# Mutating a nanobody against barstar

The target was barstar, the RNase (barnase) inhibitor, from Deinococcus humi: MTARDKHLRFDLDARVMTTEKEFHSEIAGKMSFPSSYGGGMNALFDVLTDLAWFDFDSLEVNIQNSIFLLVDEPPELRRTLQEVLNDVSQYWSQPLELGEAWDHPAIEFKVTYAAYQLDLL

The starting nanobody, numbered sequentially along its chain, was: QVQLQESGGGLVQPGGSLRLSCAASGSVYGIVRMGWYRQVPGKERELVATISGLDAAEFADSARGRFTISRGNAKNTVYLQMNNLKPEDTAVYYCWSLTVGRGLEETWGQGTQVTVSS

Here is the predicted structure of the unmutated complex.
Amino acid sequence: MTARDKHLRFDLDARVMTTEKEFHSEIAGKMSFPSSYGGGMNALFDVLTDLAWFDFDSLEVNIQNSIFLLVDEPPELRRTLQEVLNDVSQYWSQPLELGEAWDHPAIEFKVTYAAYQLDLL
Amino acid sequence: QVQLQESGGGLVQPGGSLRLSCAASGSVYGIVRMGWYRQVPGKERELVATISGLDAAEFADSARGRFTISRGNAKNTVYLQMNNLKPEDTAVYYCWSLTVGRGLEETWGQGTQVTVSS
Repeated sequence: MTARDKHLRFDLDARVMTTEKEFHSEIAGKMSFPSSYGGGMNALFDVLTDLAWFDFDSLEVNIQNSIFLLVDEPPELRRTLQEVLNDVSQYWSQPLELGEAWDHPAIEFKVTYAAYQLDLL
Repeated sequence: QVQLQESGGGLVQPGGSLRLSCAASGSVYGIVRMGWYRQVPGKERELVATISGLDAAEFADSARGRFTISRGNAKNTVYLQMNNLKPEDTAVYYCWSLTVGRGLEETWGQGTQVTVSS
């Protein structure tokens, strides 16, 4: 029997990600980004298309309470974030078979949004 | 689309050094990795070195220890520093990028000749 499927899941709460700075801080902490991570959408793309510190066959980023995501920012920034995350998913969904160490099979990288979640009392 | 422009090739004596530069322009947003391949006439292109957006570098065995690769401040430029050059390093050197678009796309520069001759 070869290796079993390893699925990683990261839950991010948009109630603490209402600004871009908070988003980068929260995802960097939850997904163990390198200490050199300074934030920004280009750096986010670079990190999420690498992920060499994880071993996984599939990965999900679940954004909870997503109605609050970047709500304190201009709406264009939320669209830019979604485009970056879609590009990351597209990168992983295609097999990379160049015969090199950075190759990967097709991997599901999924971002899910849960618009509202009532906290239990 | 991404366009790549190389510079820095030329003629050098064995043991000498050259620095290759490559600038990416156009739709550079989705570049995942950049680097250098080389081709000797009659052979397939071979990897020399690549670097990711996280400055993770990979080298062919023939280059490790003699060559270094780095990115410029804007991350759209890559440099290959080649030291202790040998006649067997003579080749056309191509800048290369891997980009996310509608799929994963490789882009190649026009190539720059490096000749190591005594």

All structures and binding outcomes here were computed predictions, not measurements.

## Trial 1: Tyr29Asn/Val100Arg

We begin with Tyr29Asn/Val100Arg, which was predicted to be very harmful. The binder's Val100, in CDR3, had rested against target Phe45, Gln90 and Tyr91, while its Tyr29, in CDR1, only grazed the surface. The variant could not be placed reliably. A charge beside those aromatic rings may have been costly, but neither mutation was tested alone.

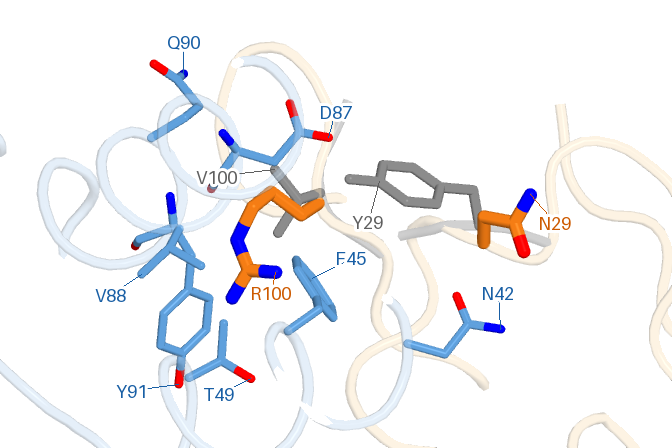
Tyr29Asn/Val100Arg laid onto the earlier pose, with old side chains gray, new ones orange, and target residues, including Phe45 and Tyr91, blue. In every panel, a dashed line is a polar contact in that particular model; the text counts only contacts that most of the models share.

## Trial 2: Gly30Arg

Gly30Arg was predicted to be helpful and gave us a new working design. This CDR1 glycine had merely brushed target Phe45. Arginine lay against that ring, hydrogen-bonded to target Asn42 and formed a salt bridge with Asp87. Its long stem and charged tip apparently suited an aromatic patch bordered by an acid.

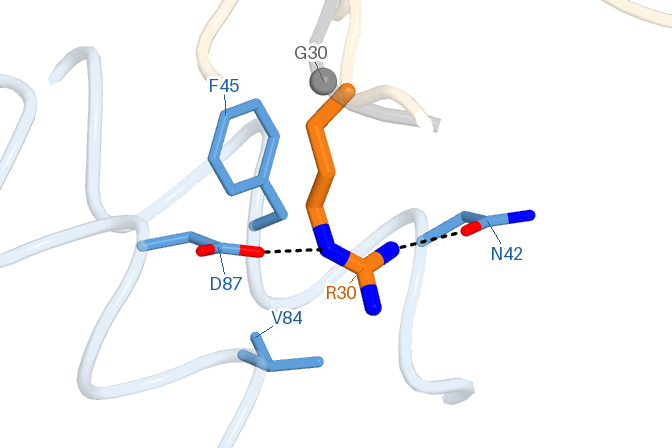
Gly30Arg with target Asn42, Phe45, Val84 and Asp87.

## Trial 3: Thr50Lys/Glu106Tyr

The prediction for Thr50Lys/Glu106Tyr was strongly harmful. In CDR2, Lys50 kept threonine's contact with target Trp102 and added a salt bridge to Glu100; in CDR3, Tyr106 reached target Leu96 as well as Leu98. However, binder Leu47 and Glu58 lost the tryptophan, and Glu58 ended up near the target's like-charged Glu100. Those costs may have outweighed the gains.

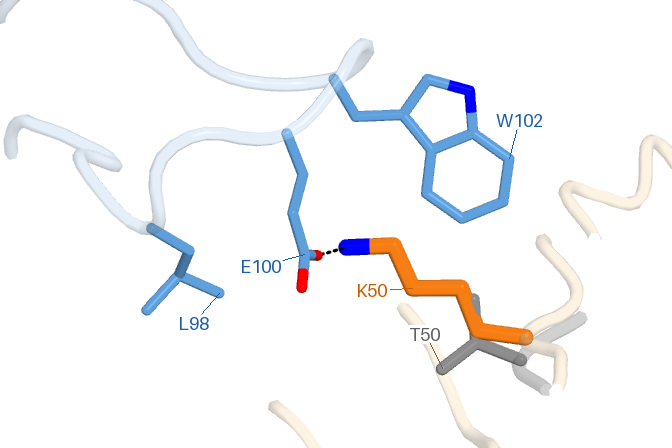
Thr50Lys with target Leu98, Glu100 and Trp102.

## Trial 4: Leu54Phe/Leu104Glu

Leu54Phe/Leu104Glu was predicted to be very harmful, leaving no dependable pose. Binder Leu54 had sat against target Asp46, Val47 and Asp50, and binder Leu104 against target Tyr91 and Gln94. Either the added bulk in CDR2 or the new charge in CDR3 could have been responsible.

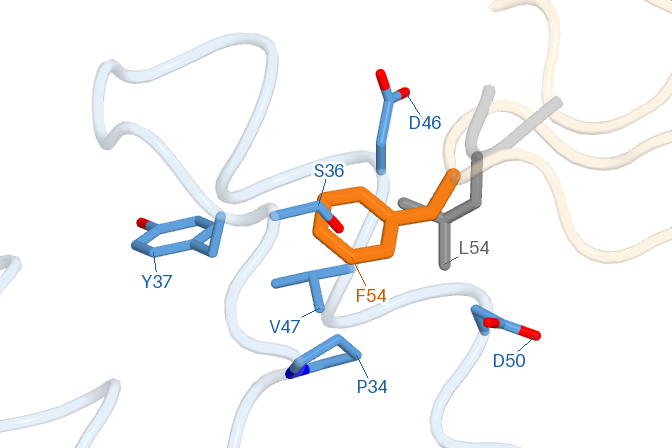
Leu54Phe near target Asp46, Val47 and Asp50.

## Trial 5: Arg33Lys/Gly103Ser

Next came Arg33Lys/Gly103Ser, predicted to be harmful. Binder Lys33 met target Trp102 as arginine had, and serine, like glycine, only skimmed target Gln90 and Gln94. The contacts did not explain the decline.

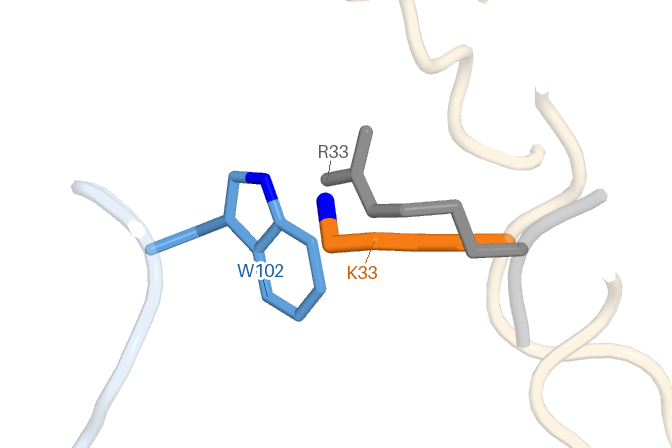
Arg33Lys beside target Trp102.

## Trial 6: Val100Leu

Val100Leu was predicted to be harmless, with no clear change either way, and was not kept. Leucine touched the same target residues as valine: Phe45, Asp87, Gln90 and Tyr91. This site seemed to tolerate a slightly larger aliphatic side chain.

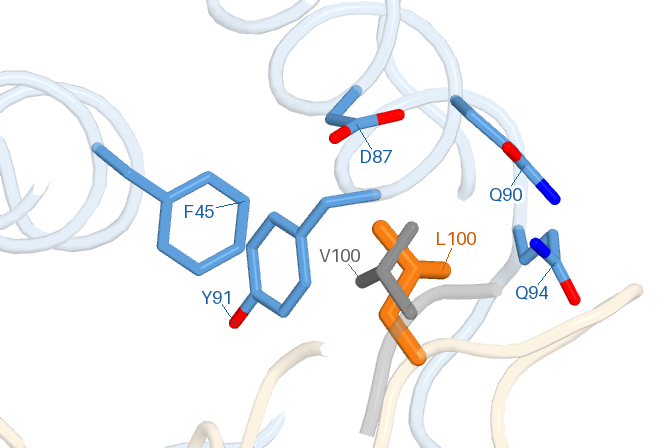
Val100Leu among target Phe45, Asp87, Gln90 and Tyr91.

## Trial 7: Ser52Thr/Ala56Thr/Arg102Gly/Gly103Arg

Together, Ser52Thr/Ala56Thr/Arg102Gly/Gly103Arg were predicted to be helpful, and all entered the working design. The backbone hydrogen bond from binder position 102 moved from target Gln90 to Gln94. Of the binder's other new residues, Thr52 made no lasting contact, Thr56 grazed target Asp50, and Arg103 stayed peripheral. Glycine may have let CDR3 settle differently, although no single mutation could be credited.

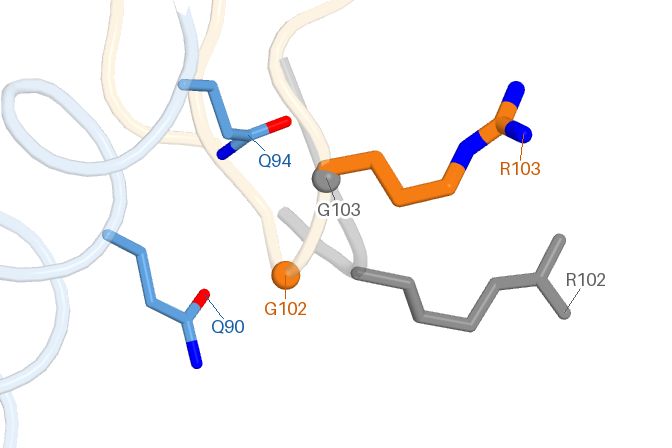
Arg102Gly/Gly103Arg beside target Gln90 and Gln94.

## Trial 8: Val32Leu

On its own, Val32Leu was predicted to be very harmful. This CDR1 valine had nestled against target Phe45 and Tyr91; leucine kept both and also reached Thr49. The likely reading was a snug site with little room for another carbon.

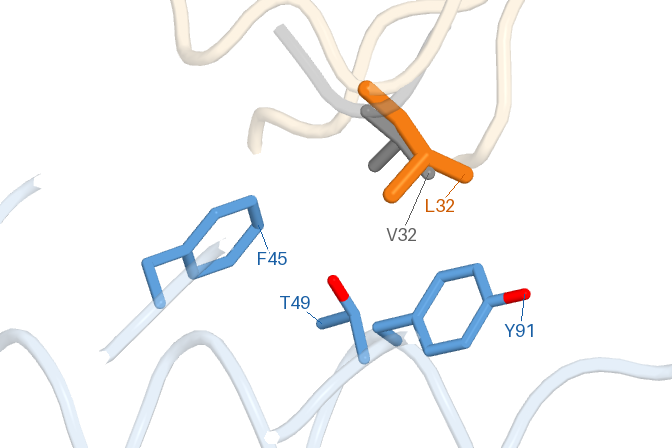
Val32Leu with target Phe45, Thr49 and Tyr91.

## Trial 9: Val32Ile/Leu54Ile

Val32Ile/Leu54Ile came out as harmful in the prediction. Binder Ile32 also extended to target Thr49, while binder Ile54 retained leucine's partners. Crowding at position 32 was again plausible, though the changed branching at 54 could have contributed.

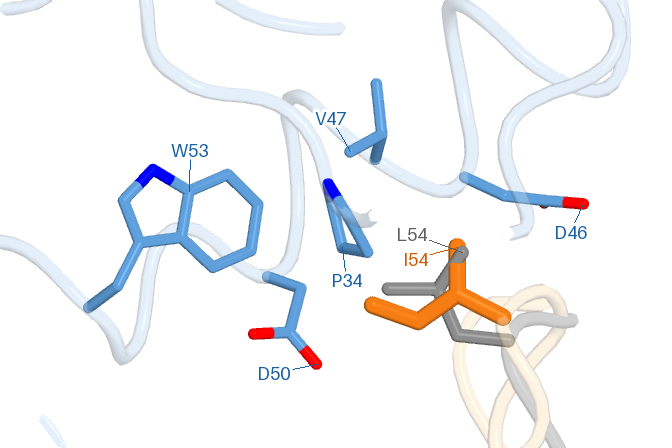
Leu54Ile near target Asp46, Val47 and Asp50.

## Trial 10: Gly53Leu

Gly53Leu, in CDR2, was predicted to be severely harmful. Where glycine had hardly met target Asp46, leucine contacted it and Asn42, adding a backbone hydrogen bond to the aspartate. But binder Leu54 traded target Asp50 for Ala43, and binder Gly102 lost its bond to target Gln94. Filling this space appeared to displace existing contacts.

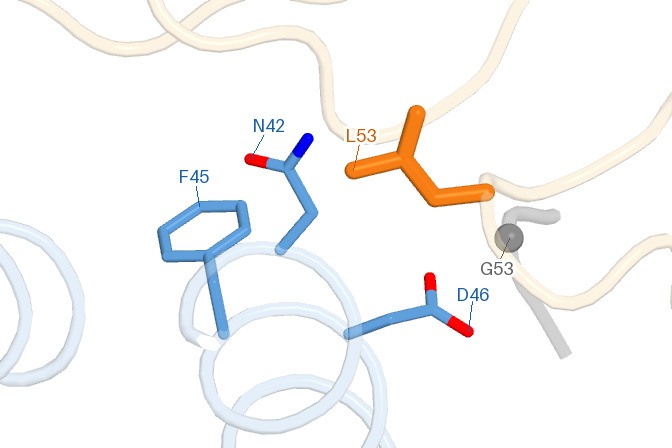
Gly53Leu with target Asn42, Phe45 and Asp46.

## Trial 11: Val32Ala/Gly53Arg/Glu58Gln/Val100Ser

Val32Ala/Gly53Arg/Glu58Gln/Val100Ser was predicted to be very harmful, and no trustworthy complex emerged. Both binder valines had covered target Phe45 and Tyr91, so shrinking them probably removed hydrophobic packing. That could not be separated from the CDR2 mutations beside target Asp46 and Trp102.

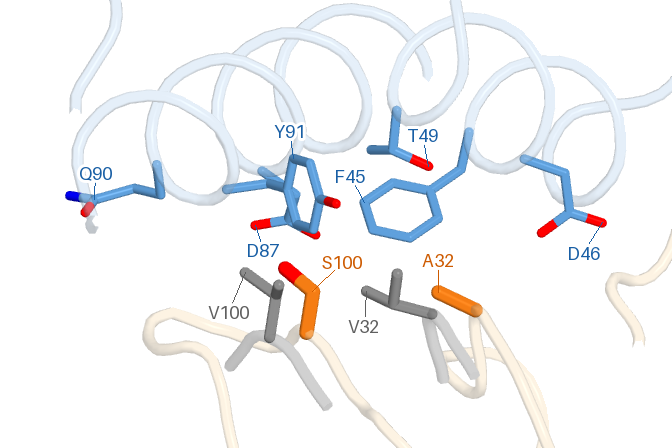
Val32Ala/Val100Ser near target Phe45, Gln90 and Tyr91.

## Trial 12: Val28Gly/Glu106Gln

Val28Gly/Glu106Gln, predicted to be helpful, joined the working design. Binder position 28 had no stable target contact before or after, and binder Gln106 leaned on target Leu98 just as glutamate had. The contacts offered no explanation, though shedding a negative charge may have suited this acidic target.

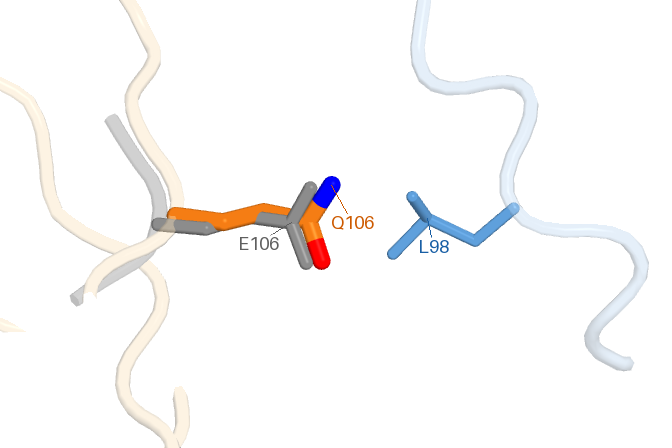
Glu106Gln beside target Leu98.

## Trial 13: Val32Ile/Leu54Phe/Glu58Asp/Gly102Val

For Val32Ile/Leu54Phe/Glu58Asp/Gly102Val, the predicted effect was very harmful. On the binder, Ile32 again reached target Thr49, Phe54 left target Asp50 for Pro34 and Tyr37, and Asp58 stayed on target Trp102. Binder Val102 lost glycine's backbone bond to target Gln94. Several disturbances may have added up.

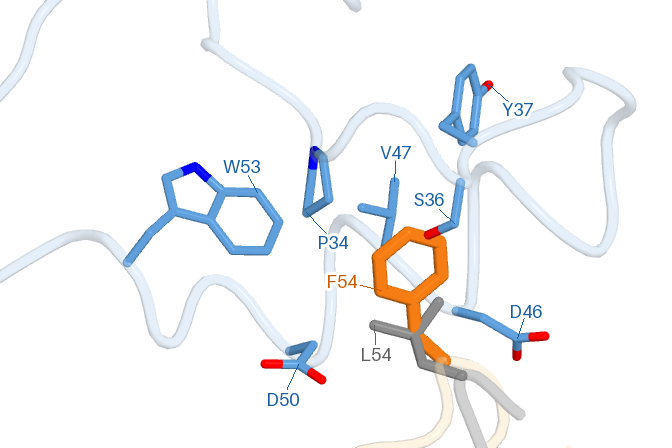
Leu54Phe with target Pro34, Tyr37, Asp46, Val47 and Asp50.

## Trial 14: Gly53Tyr

Gly53Tyr was predicted to be harmful. Unlike glycine, tyrosine spread over target Asn42, Ala43 and Asp46. Meanwhile, binder Arg30 lost its hydrogen bond to target Asn42, and framework Lys75 its salt bridge to target Asp46. As with Gly53Leu, binder Leu54 left target Asp50, suggesting that a side chain here shifted its neighbour.

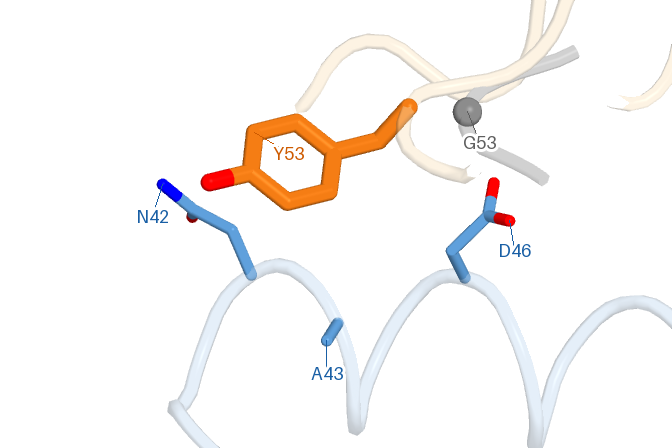
Gly53Tyr with target Asn42, Ala43 and Asp46.

## Trial 15: Thr50Ile/Leu54His/Val100Leu/Arg103Leu

A harmful effect was predicted for Thr50Ile/Leu54His/Val100Leu/Arg103Leu. Binder His54 gave up target Asp46 and Asp50, and binder Arg33 left target Trp102, although the new Ile50 still touched it. Binder position 103 remained marginal and Val100Leu had earlier seemed harmless, so suspicion fell, without proof, on the CDR2 mutations.

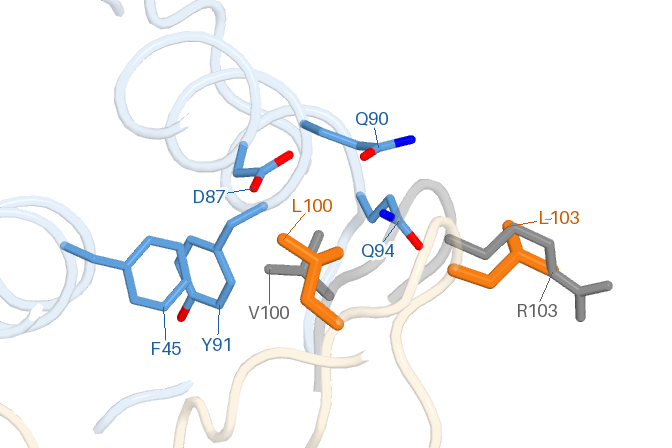
Val100Leu/Arg103Leu near target Phe45, Gln90, Tyr91 and Gln94.

## Trial 16: Arg33Ala/Val100His

Arg33Ala/Val100His was predicted to be highly harmful, and the binder's placement became uncertain. Alanine removed the long side chain that had met target Trp102, while histidine put a polar ring where valine had faced target Phe45 and Gln90. Either might have mattered.

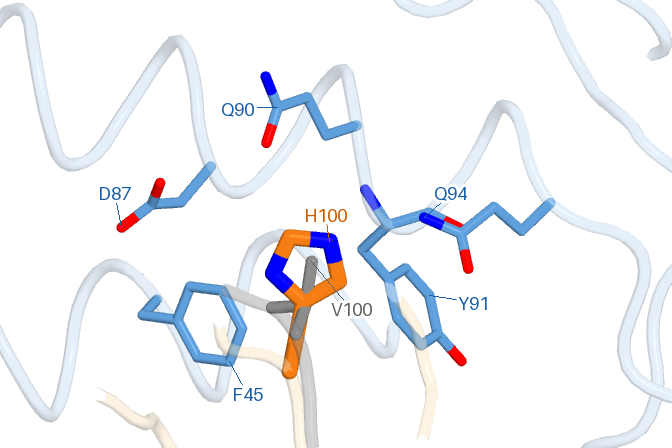
Val100His among target Phe45, Asp87, Gln90 and Tyr91.

## Trial 17: Leu54Glu

Leu54Glu was predicted to be harmful. Glutamate abandoned leucine's contacts with target Val47 and Asp50 for Asn42 and Ala43. It gained a backbone hydrogen bond to target Asp46 but brought a like charge close, and binder Lys75 lost its salt bridge there. Repulsion and lost hydrophobic packing probably both contributed.

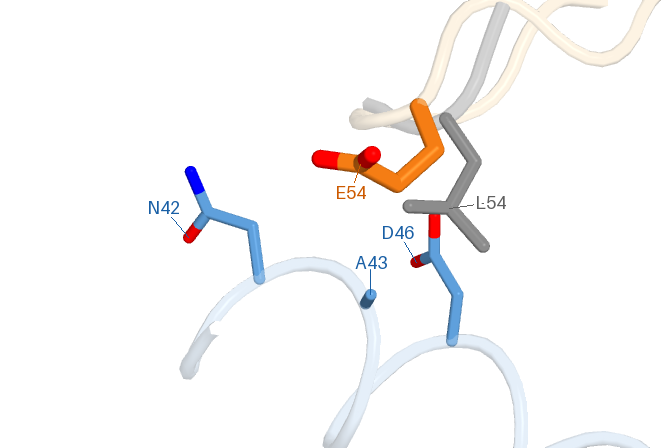
Leu54Glu with target Asn42, Ala43 and Asp46, the old binder laid onto the new pose.

## What the target wanted

The best design came from trial 12 and was predicted to bind far better than the start, with a confidently modelled interface. It carried Val28Gly/Gly30Arg/Ser52Thr/Ala56Thr/Arg102Gly/Gly103Arg/Glu106Gln: QVQLQESGGGLVQPGGSLRLSCAASGSGYRIVRMGWYRQVPGKERELVATITGLDTAEFADSARGRFTISRGNAKNTVYLQMNNLKPEDTAVYYCWSLTVGGRLEQTWGQGTQVTVSS

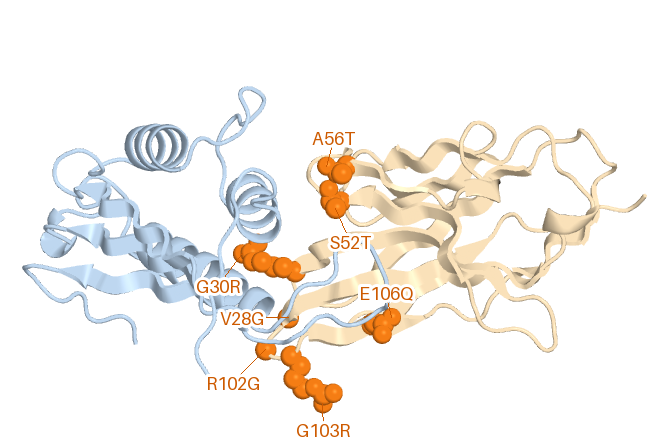
The final complex, with the target pale blue, the binder pale orange and side chains that differ from the start as orange spheres.

Around target Phe45 and Tyr91, the predictions favored aliphatic binder residues: valine at 32, valine or leucine at 100, and the retained Leu104. They also favored arginine at binder position 30, reaching target Asn42 and Asp87, the only gain traced to a single mutation.

At the acidic patch around target Asp46, they favored the binder's Gly53 and Leu54, with its Lys75 supplying a salt bridge. The binder's Arg33, Leu47, Thr50 and Glu58 held target Trp102. In CDR3, Trp96, Leu98 and Gln106 covered the target's Leu96 and Leu98, while the backbone of binder Gly102 bonded to target Gln90 and Gln94.

The predictions argued against enlarging binder position 32, adding bulk at 53 or putting an acid at 54, and, from combined mutations only, against polar residues at 100 or replacing Arg33. Above all, they favored preserving the existing fit, since extra contacts often accompanied weaker predicted binding.